Mutating a nanobody against a Bacillaceae ferredoxin

Target ferredoxin: MMPYFTWVDKETCIACGLCGAIAENVFDYDDEGLAYGKLDCNKGTSPIPTEDEEEFMEAYESCPTESIKKQSSPYR

Starting nanobody: QVQLVESGGGLVQAGGSLRLSCAASGFTIKDKYTYWYRQAPGKEREWVAAIEDAEGITRYADSVKGRFTISRDNAKNTVYLQMNSLKPEDTAVYYCNVIEIISRGSVSHYWGQGTQVTVSA

Computed backbone of the complex, before any changes:
Amino acid sequence: MMPYFTWVDKETCIACGLCGAIAENVFDYDDEGLAYGKLDCNKGTSPIPTEDEEEFMEAYESCPTESIKKQSSPYR
Amino acid sequence: QVQLVESGGGLVQAGGSLRLSCAASGFTIKDKYTYWYRQAPGKEREWVAAIEDAEGITRYADSVKGRFTISRDNAKNTVYLQMNSLKPEDTAVYYCNVIEIISRGSVSHYWGQGTQVTVSA
Repeated sequence: MMPYFTWVDKETCIACGLCGAIAENVFDYDDEGLAYGKLDCNKGTSPIPTEDEEEFMEAYESCPTESIKKQSSPYR
Repeated sequence: QVQLVESGGGLVQAGGSLRLSCAASGFTIKDKYTYWYRQAPGKEREWVAAIEDAEGITRYADSVKGRFTISRDNAKNTVYLQMNSLKPEDTAVYYCNVIEIISRGSVSHYWGQGTQVTVSA
């Protein structure tokens, strides 16, 4: 099973609070309330742990602006 | 019998106004996230406006800021989108989406079937 890697596009994120409410182990918020992937400072280079994959996918699918990015290999 | 129904769409001339309604039955909307989206023919669905949980904080896409207002009437279990100063580029099917967080990692999504808004030049 290939792991997922994620980052949040802060230019499109609306600071709605949804992704951290769904997936608190994967996302946190900066001083402006914008979401970011907390595993790797939003770089998309650390695999999401298997135990957090379900909550990550739910947040990913629920983001209204599709600001959460996902792929099966590290970004960069 | 869980249902979310949009209404209030129609044909309007540019500069006009419409108020859309998103009425919920079978669940309550007062402590849930409600979003309005729109989709024009041949384009991807885009987010328009949000009203968050019980605090009712509102957010808007840049393309509609200052023209559209989202609001919620908990007694009627209904969310509204007031659309003023309408432009032809606002022409789309408008959908409302309600998200209920059941627990960490577990949500329910409710979608309406959409209401058509057509803005003529």

The site on the ferredoxin comprised helical residues (Leu18, Ala21, Ile22, Glu55, Glu58, Glu61, Ser62) and loop residues (Ile14 to Gly17, Glu24, Asn25, Pro64, Thr65). Each chain was numbered sequentially, without an antibody numbering scheme. All structures and binding effects here were computed, and none was measured. Each round mutated the working design, the best nanobody so far. Initially this was the starting sequence, which could not be placed reliably on the target.

In round 1, p.Ile99Arg was computed to weaken binding. This CDR3 mutation replaced a hydrophobic side chain with a charged one, but neither version had a dependable pose to explain the result. Ile99 stayed.

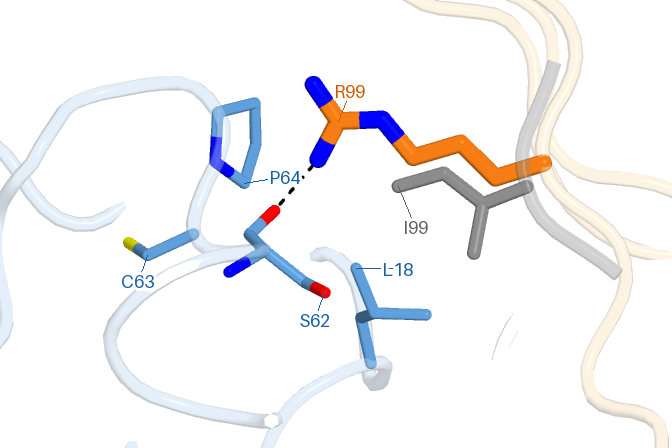
The p.Ile99Arg mutation near target Leu18, Ser62 and Pro64, with the old side chain gray, the new one orange and target residues blue. Throughout, dashed lines are the polar contacts of just the one model drawn; only those that persist from model to model count as bonds in the text.

In round 2, given p.Ile101Leu and p.Gly105Arg, the nanobody was expected to bind worse. One mutation moved a branch point and the other enlarged a flexible CDR3 glycine. The pose remained uncertain, and both were discarded.

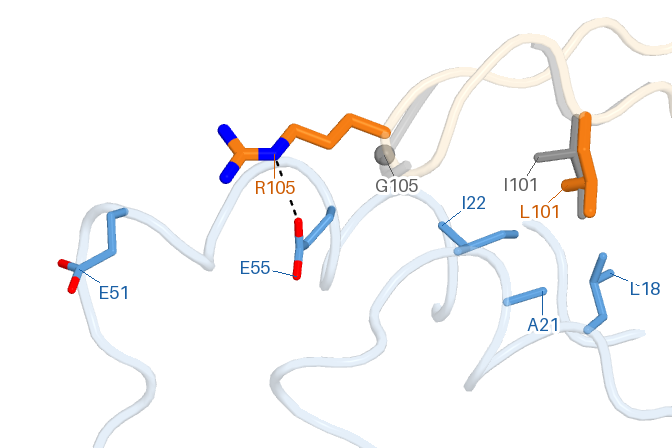
The p.Ile101Leu and p.Gly105Arg mutations near target Leu18, Ala21, Ile22 and Glu55.

In round 3, the p.Arg104Phe and p.Val107Tyr variant was a weaker predicted binder than the working design. Adding aromatic rings to CDR3 cost a positive charge and yielded no trustworthy interface.

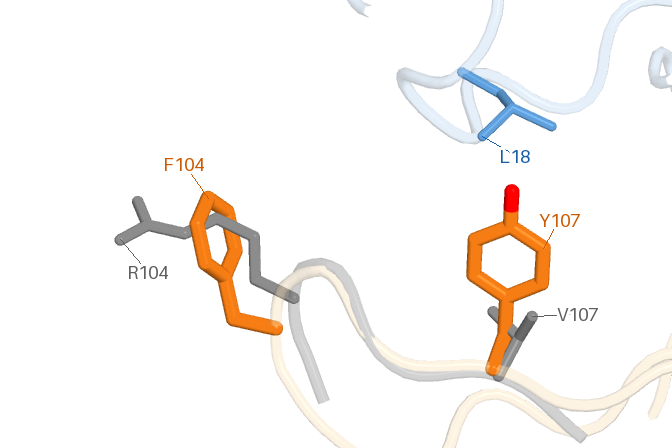
The p.Arg104Phe and p.Val107Tyr mutations near target Leu18, with the old binder laid onto the new pose.

In round 4, p.Arg104Tyr with p.Val107Arg probably made a worse binder, by prediction. This pair preserved the loop's net charge while relocating it, but the placement stayed unresolved, and the pair was rejected.

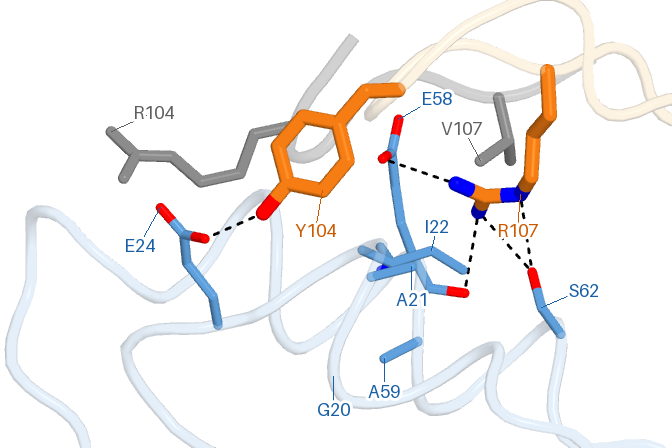
The p.Arg104Tyr and p.Val107Arg mutations near target Ile22, Glu24 and Glu58.

In round 5, introducing p.Tyr33Val lowered the predicted affinity. A small branched side chain replaced a CDR1 ring, though there were no reliable contacts to compare. Tyr33 remained.

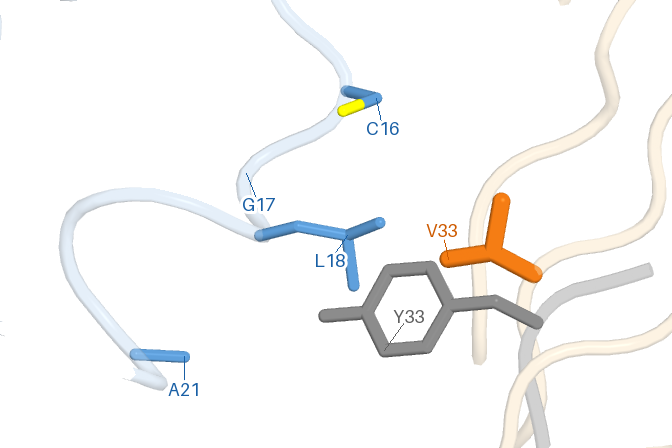
The p.Tyr33Val mutation near target Cys16, Gly17 and Leu18.

In round 6, the p.Ile99Met and p.Arg104Ser variant was modelled as binding worse and was dropped. It made one CDR3 side chain more flexible and the other short and neutral, without settling the pose.

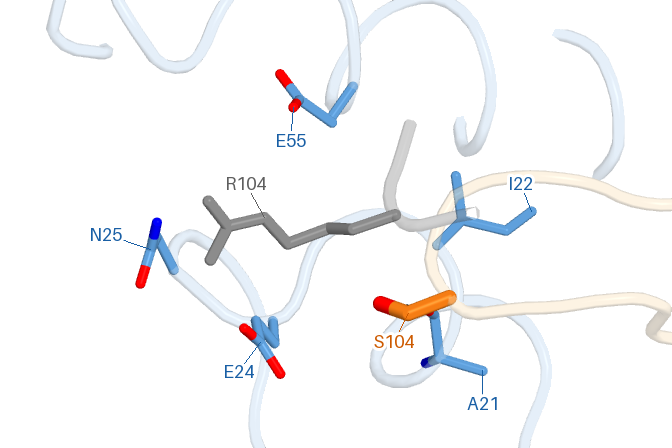
The p.Arg104Ser mutation near target Glu24, Asn25 and Glu55.

In round 7, p.Ile101Val with p.Gly105Phe gave weaker computed binding. Shortening one CDR3 residue and placing a ring on another left the interface undefined, so the starting sequence was retained.

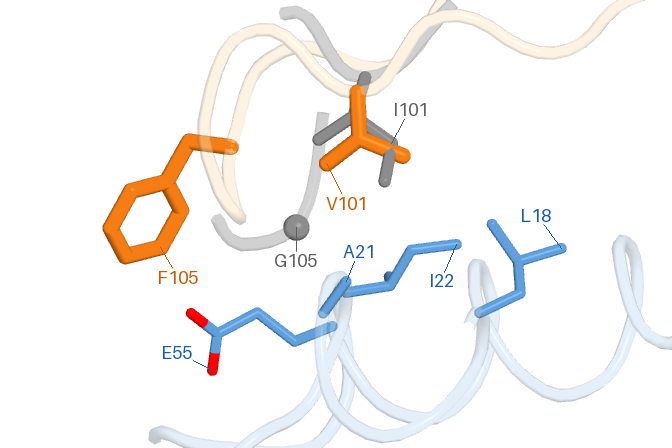
The p.Ile101Val and p.Gly105Phe mutations near target Ala21, Ile22 and Glu55.

In round 8, given p.Tyr33Phe and p.His109Lys, the nanobody was expected to bind better. A credible pose emerged. Phe33, lacking tyrosine's hydroxyl, rested against target Gly17 and Leu18. In CDR3, Lys109 formed a salt bridge with target Glu58 and a hydrogen bond to Ser62. A nonpolar ring and a long, positively charged side chain plausibly suited these respective surfaces, but neither was tested alone. Both entered the working design.

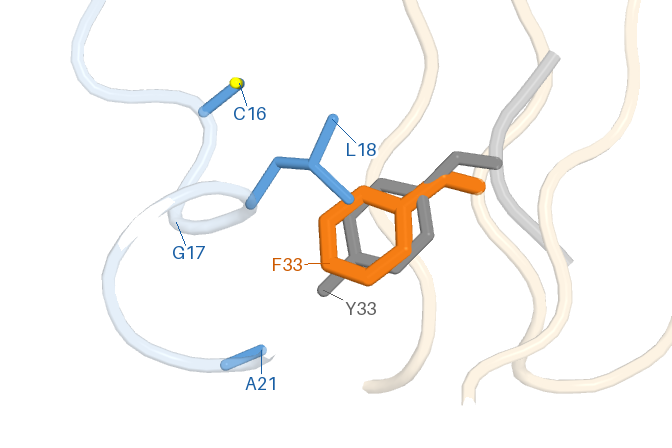
The p.Tyr33Phe mutation near target Cys16, Gly17, Leu18 and Ala21.

In round 9, the p.Arg59Thr and p.Val107Ala variant was a weaker predicted binder than the working design. Arg59, in CDR2, had hydrogen-bonded to the backbone of target Ile14 and Ala15 and lain against Ile14, while Val107 had touched target Ile22 and Glu58. The shorter replacements may have lacked the necessary reach. The pose became uncertain, and neither was kept.

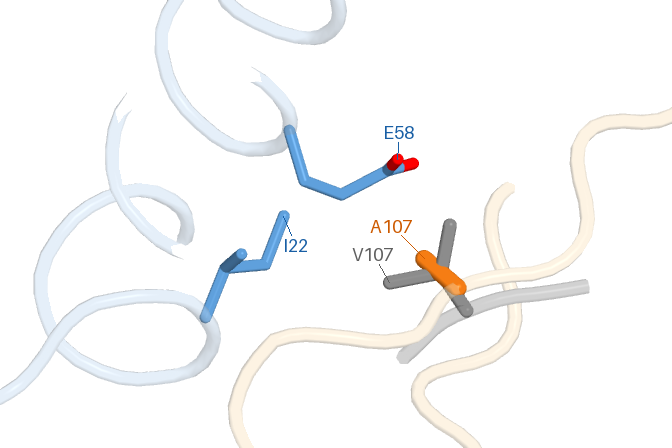
The p.Val107Ala mutation near target Ile22 and Glu58.

In round 10, p.Phe33Val with p.Ile99Tyr was predicted to make a much worse binder. Both original residues had contacted target Leu18, and Phe33 had also covered Gly17. Shrinking one and enlarging the other perhaps spoiled the fit around that leucine. No dependable pose survived, and the pair was discarded.

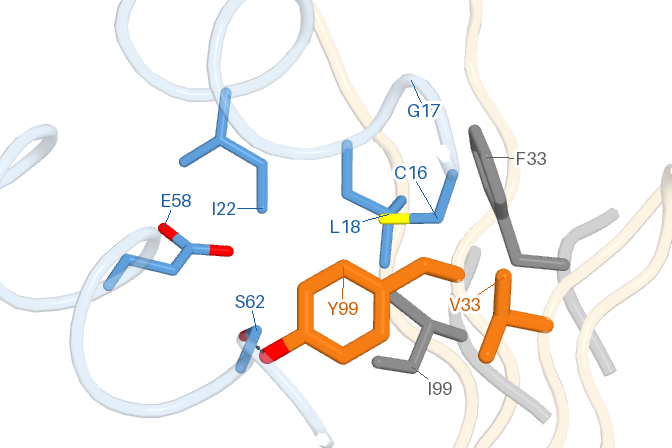
The p.Phe33Val and p.Ile99Tyr mutations near target Gly17, Leu18 and Ile22.

In round 11, introducing p.Glu52Leu greatly raised the predicted affinity. This CDR2 position lay against target Cys16 both before and after, so the gain probably reflected the chemistry of the contact. Leucine could cover the cysteine without the cost of stripping water from a carboxylate, and it removed a negative charge facing an acidic protein. Leu52 joined the working design.

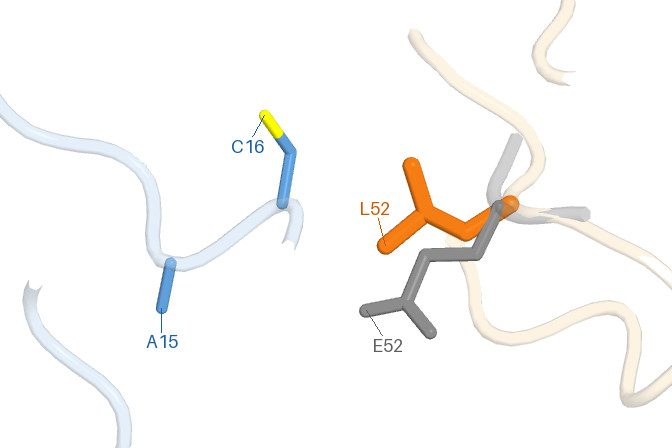
The p.Glu52Leu mutation near target Ala15 and Cys16.

In round 12, the p.Leu52Arg and p.Arg104Lys variant was modelled as binding far worse and was dropped. Arg52 still touched target Cys16 and added hydrogen bonds to the Ala15 and Cys16 backbone, but nanobody Arg59 lost its bond to Ala15. Lys104 stayed against target Glu24 and Glu55, although it formed a salt bridge only with Glu24, where arginine had bridged both. The new hydrogen bonds may not have repaid the cost of a charge beside Cys16, but either mutation could have caused the decline.

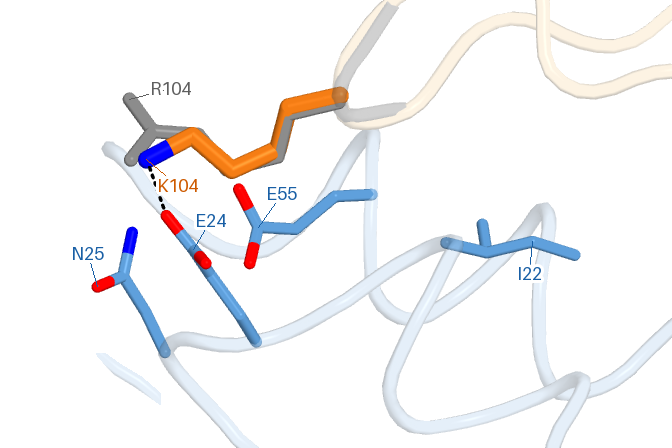
The p.Arg104Lys mutation near target Ile22, Glu24 and Glu55.

In round 13, p.Phe33Leu with p.Arg59Gly gave much weaker computed binding. The ring over target Gly17 and Leu18 was removed together with the side chain that had bonded to the Ile14 and Ala15 backbone, and the placement became unreliable. Both features had also been missing separately in earlier weakened pairs, suggesting that they helped anchor the nanobody. Phe33 and Arg59 were retained.

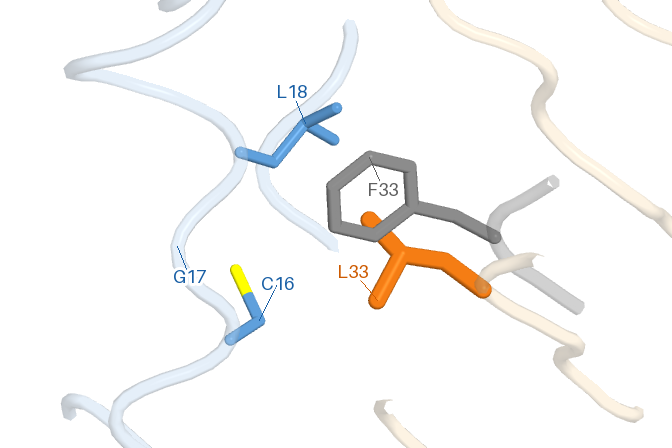
The p.Phe33Leu mutation near target Cys16, Gly17 and Leu18.

In round 14, given p.Ile102Leu, the nanobody was expected to bind about as well as before. Neither isomer at this CDR3 position touched the target consistently, which probably explained the indifference. Ile102 stayed.

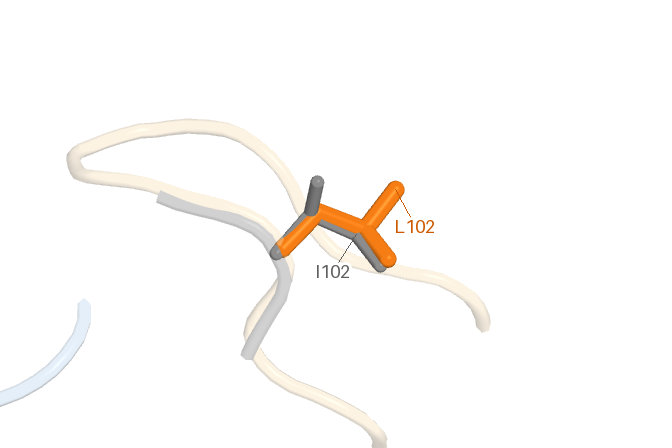
The p.Ile102Leu mutation, with no target residue close enough to draw.

In round 15, the p.Ser106Arg and p.Ser108Asn variant was a stronger predicted binder than the working design. Neither position made a lasting target contact before or after, so contacts did not explain the gain. Long-range attraction to the acidic ferredoxin or an effect on CDR3 shape was possible. Both mutations were carried forward.

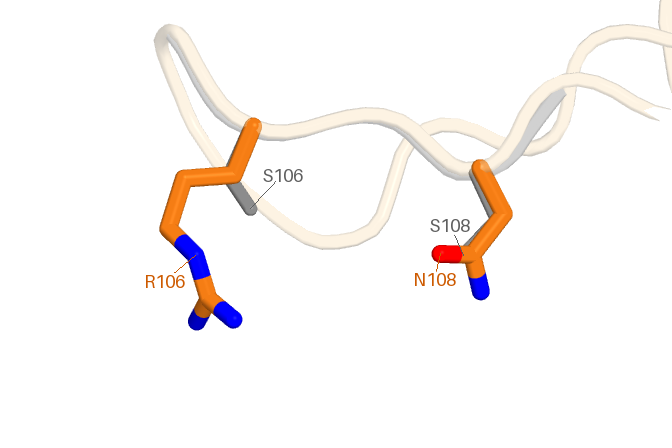
The p.Ser106Arg and p.Ser108Asn mutations, with no target residue close enough to draw.

In round 16, p.Tyr35Asn with p.Arg104Asn was predicted to make a much worse binder. Tyr35, in CDR1, had nestled against target Leu18 and Pro64, whereas Asn35 only grazed Pro64. Arg104 had lain against target Glu24 and Glu55, by now with a salt bridge to Glu24 alone, whereas Asn104 offered just a hydrogen bond to Glu55. Nanobody Phe33 gained contact with Cys16, and Ile101 with Leu18, but these apparently could not offset the lost ring and charge. The pair was rejected.

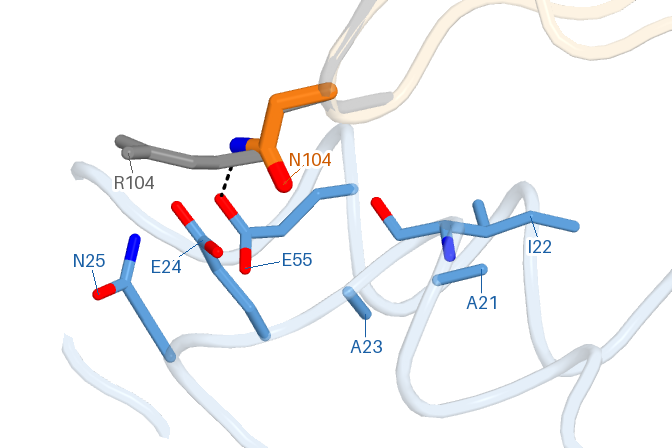
The p.Arg104Asn mutation near target Glu24, Asn25 and Glu55.

In round 17, introducing p.Ile101Val and p.Ile102Leu left the predicted affinity about the same. Ile101 had touched target Ala21 and Ile22, while the shorter valine reached only Ala21, suggesting that this particular Ile22 contact was dispensable. Position 102 again made no persistent contact. The working design was unchanged.

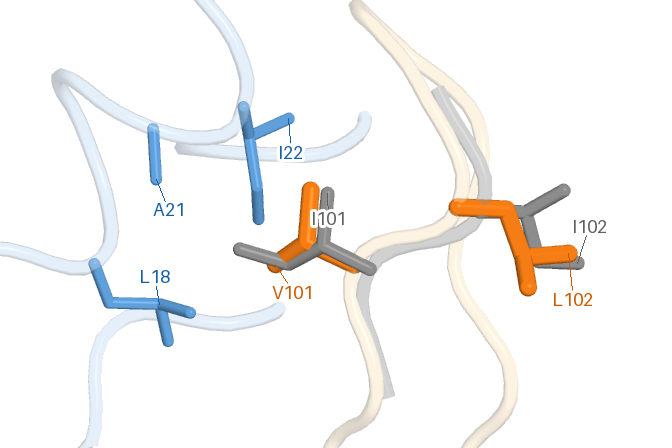
The p.Ile101Val and p.Ile102Leu mutations, with target Leu18, Ala21 and Ile22.

The best design overall was that of round 15, carrying p.Tyr33Phe, p.Glu52Leu, p.Ser106Arg, p.Ser108Asn and p.His109Lys. It had a confidently modelled interface and was predicted to bind far better than the starting nanobody.

Final nanobody: QVQLVESGGGLVQAGGSLRLSCAASGFTIKDKFTYWYRQAPGKEREWVAAILDAEGITRYADSVKGRFTISRDNAKNTVYLQMNSLKPEDTAVYYCNVIEIISRGRVNKYWGQGTQVTVSA

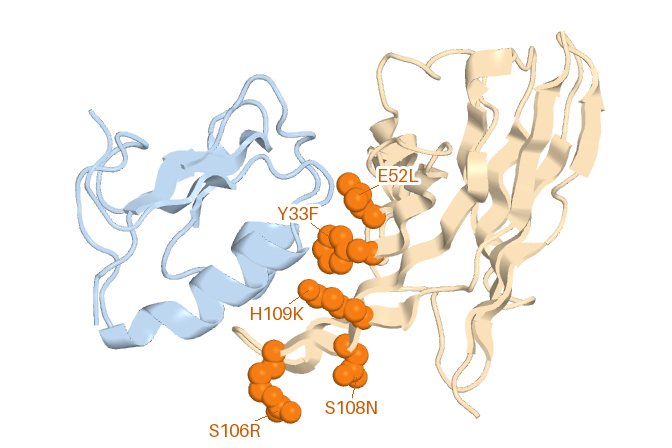
The final complex, with the target pale blue, the nanobody pale orange and side chains differing from the start as orange spheres.

For this ferredoxin, the predictions favored a hydrophobic core flanked by positive charges. Aromatic Phe33 and Tyr35 and aliphatic Ile99 gathered around target Leu18, while nonpolar Leu52, the clearest single improvement, covered Cys16. Framework Tyr37 and Trp47 met target Pro64, with Trp47 also reaching Ile14 and Thr65, though neither was varied. Aliphatic Ile101 and Val107 lay against target Ile22, whose backbone hydrogen-bonded to that of nanobody Gly105.

Around this core, the predictions favored long, basic side chains: Arg59 for the target's Ile14 and Ala15 backbone, Arg104 for Glu24 and Glu55, and Lys109 for Glu58 and Ser62. Arg106 and Asn108 helped as a pair without steady contact, and positions 101 and 102 tolerated conservative mutations. The changes to avoid, mostly inferred from paired mutations, were a charge at position 52, loss of the rings at 33 and 35, a bulky or charged residue at 99, and shortening of Arg59, Arg104 or Val107.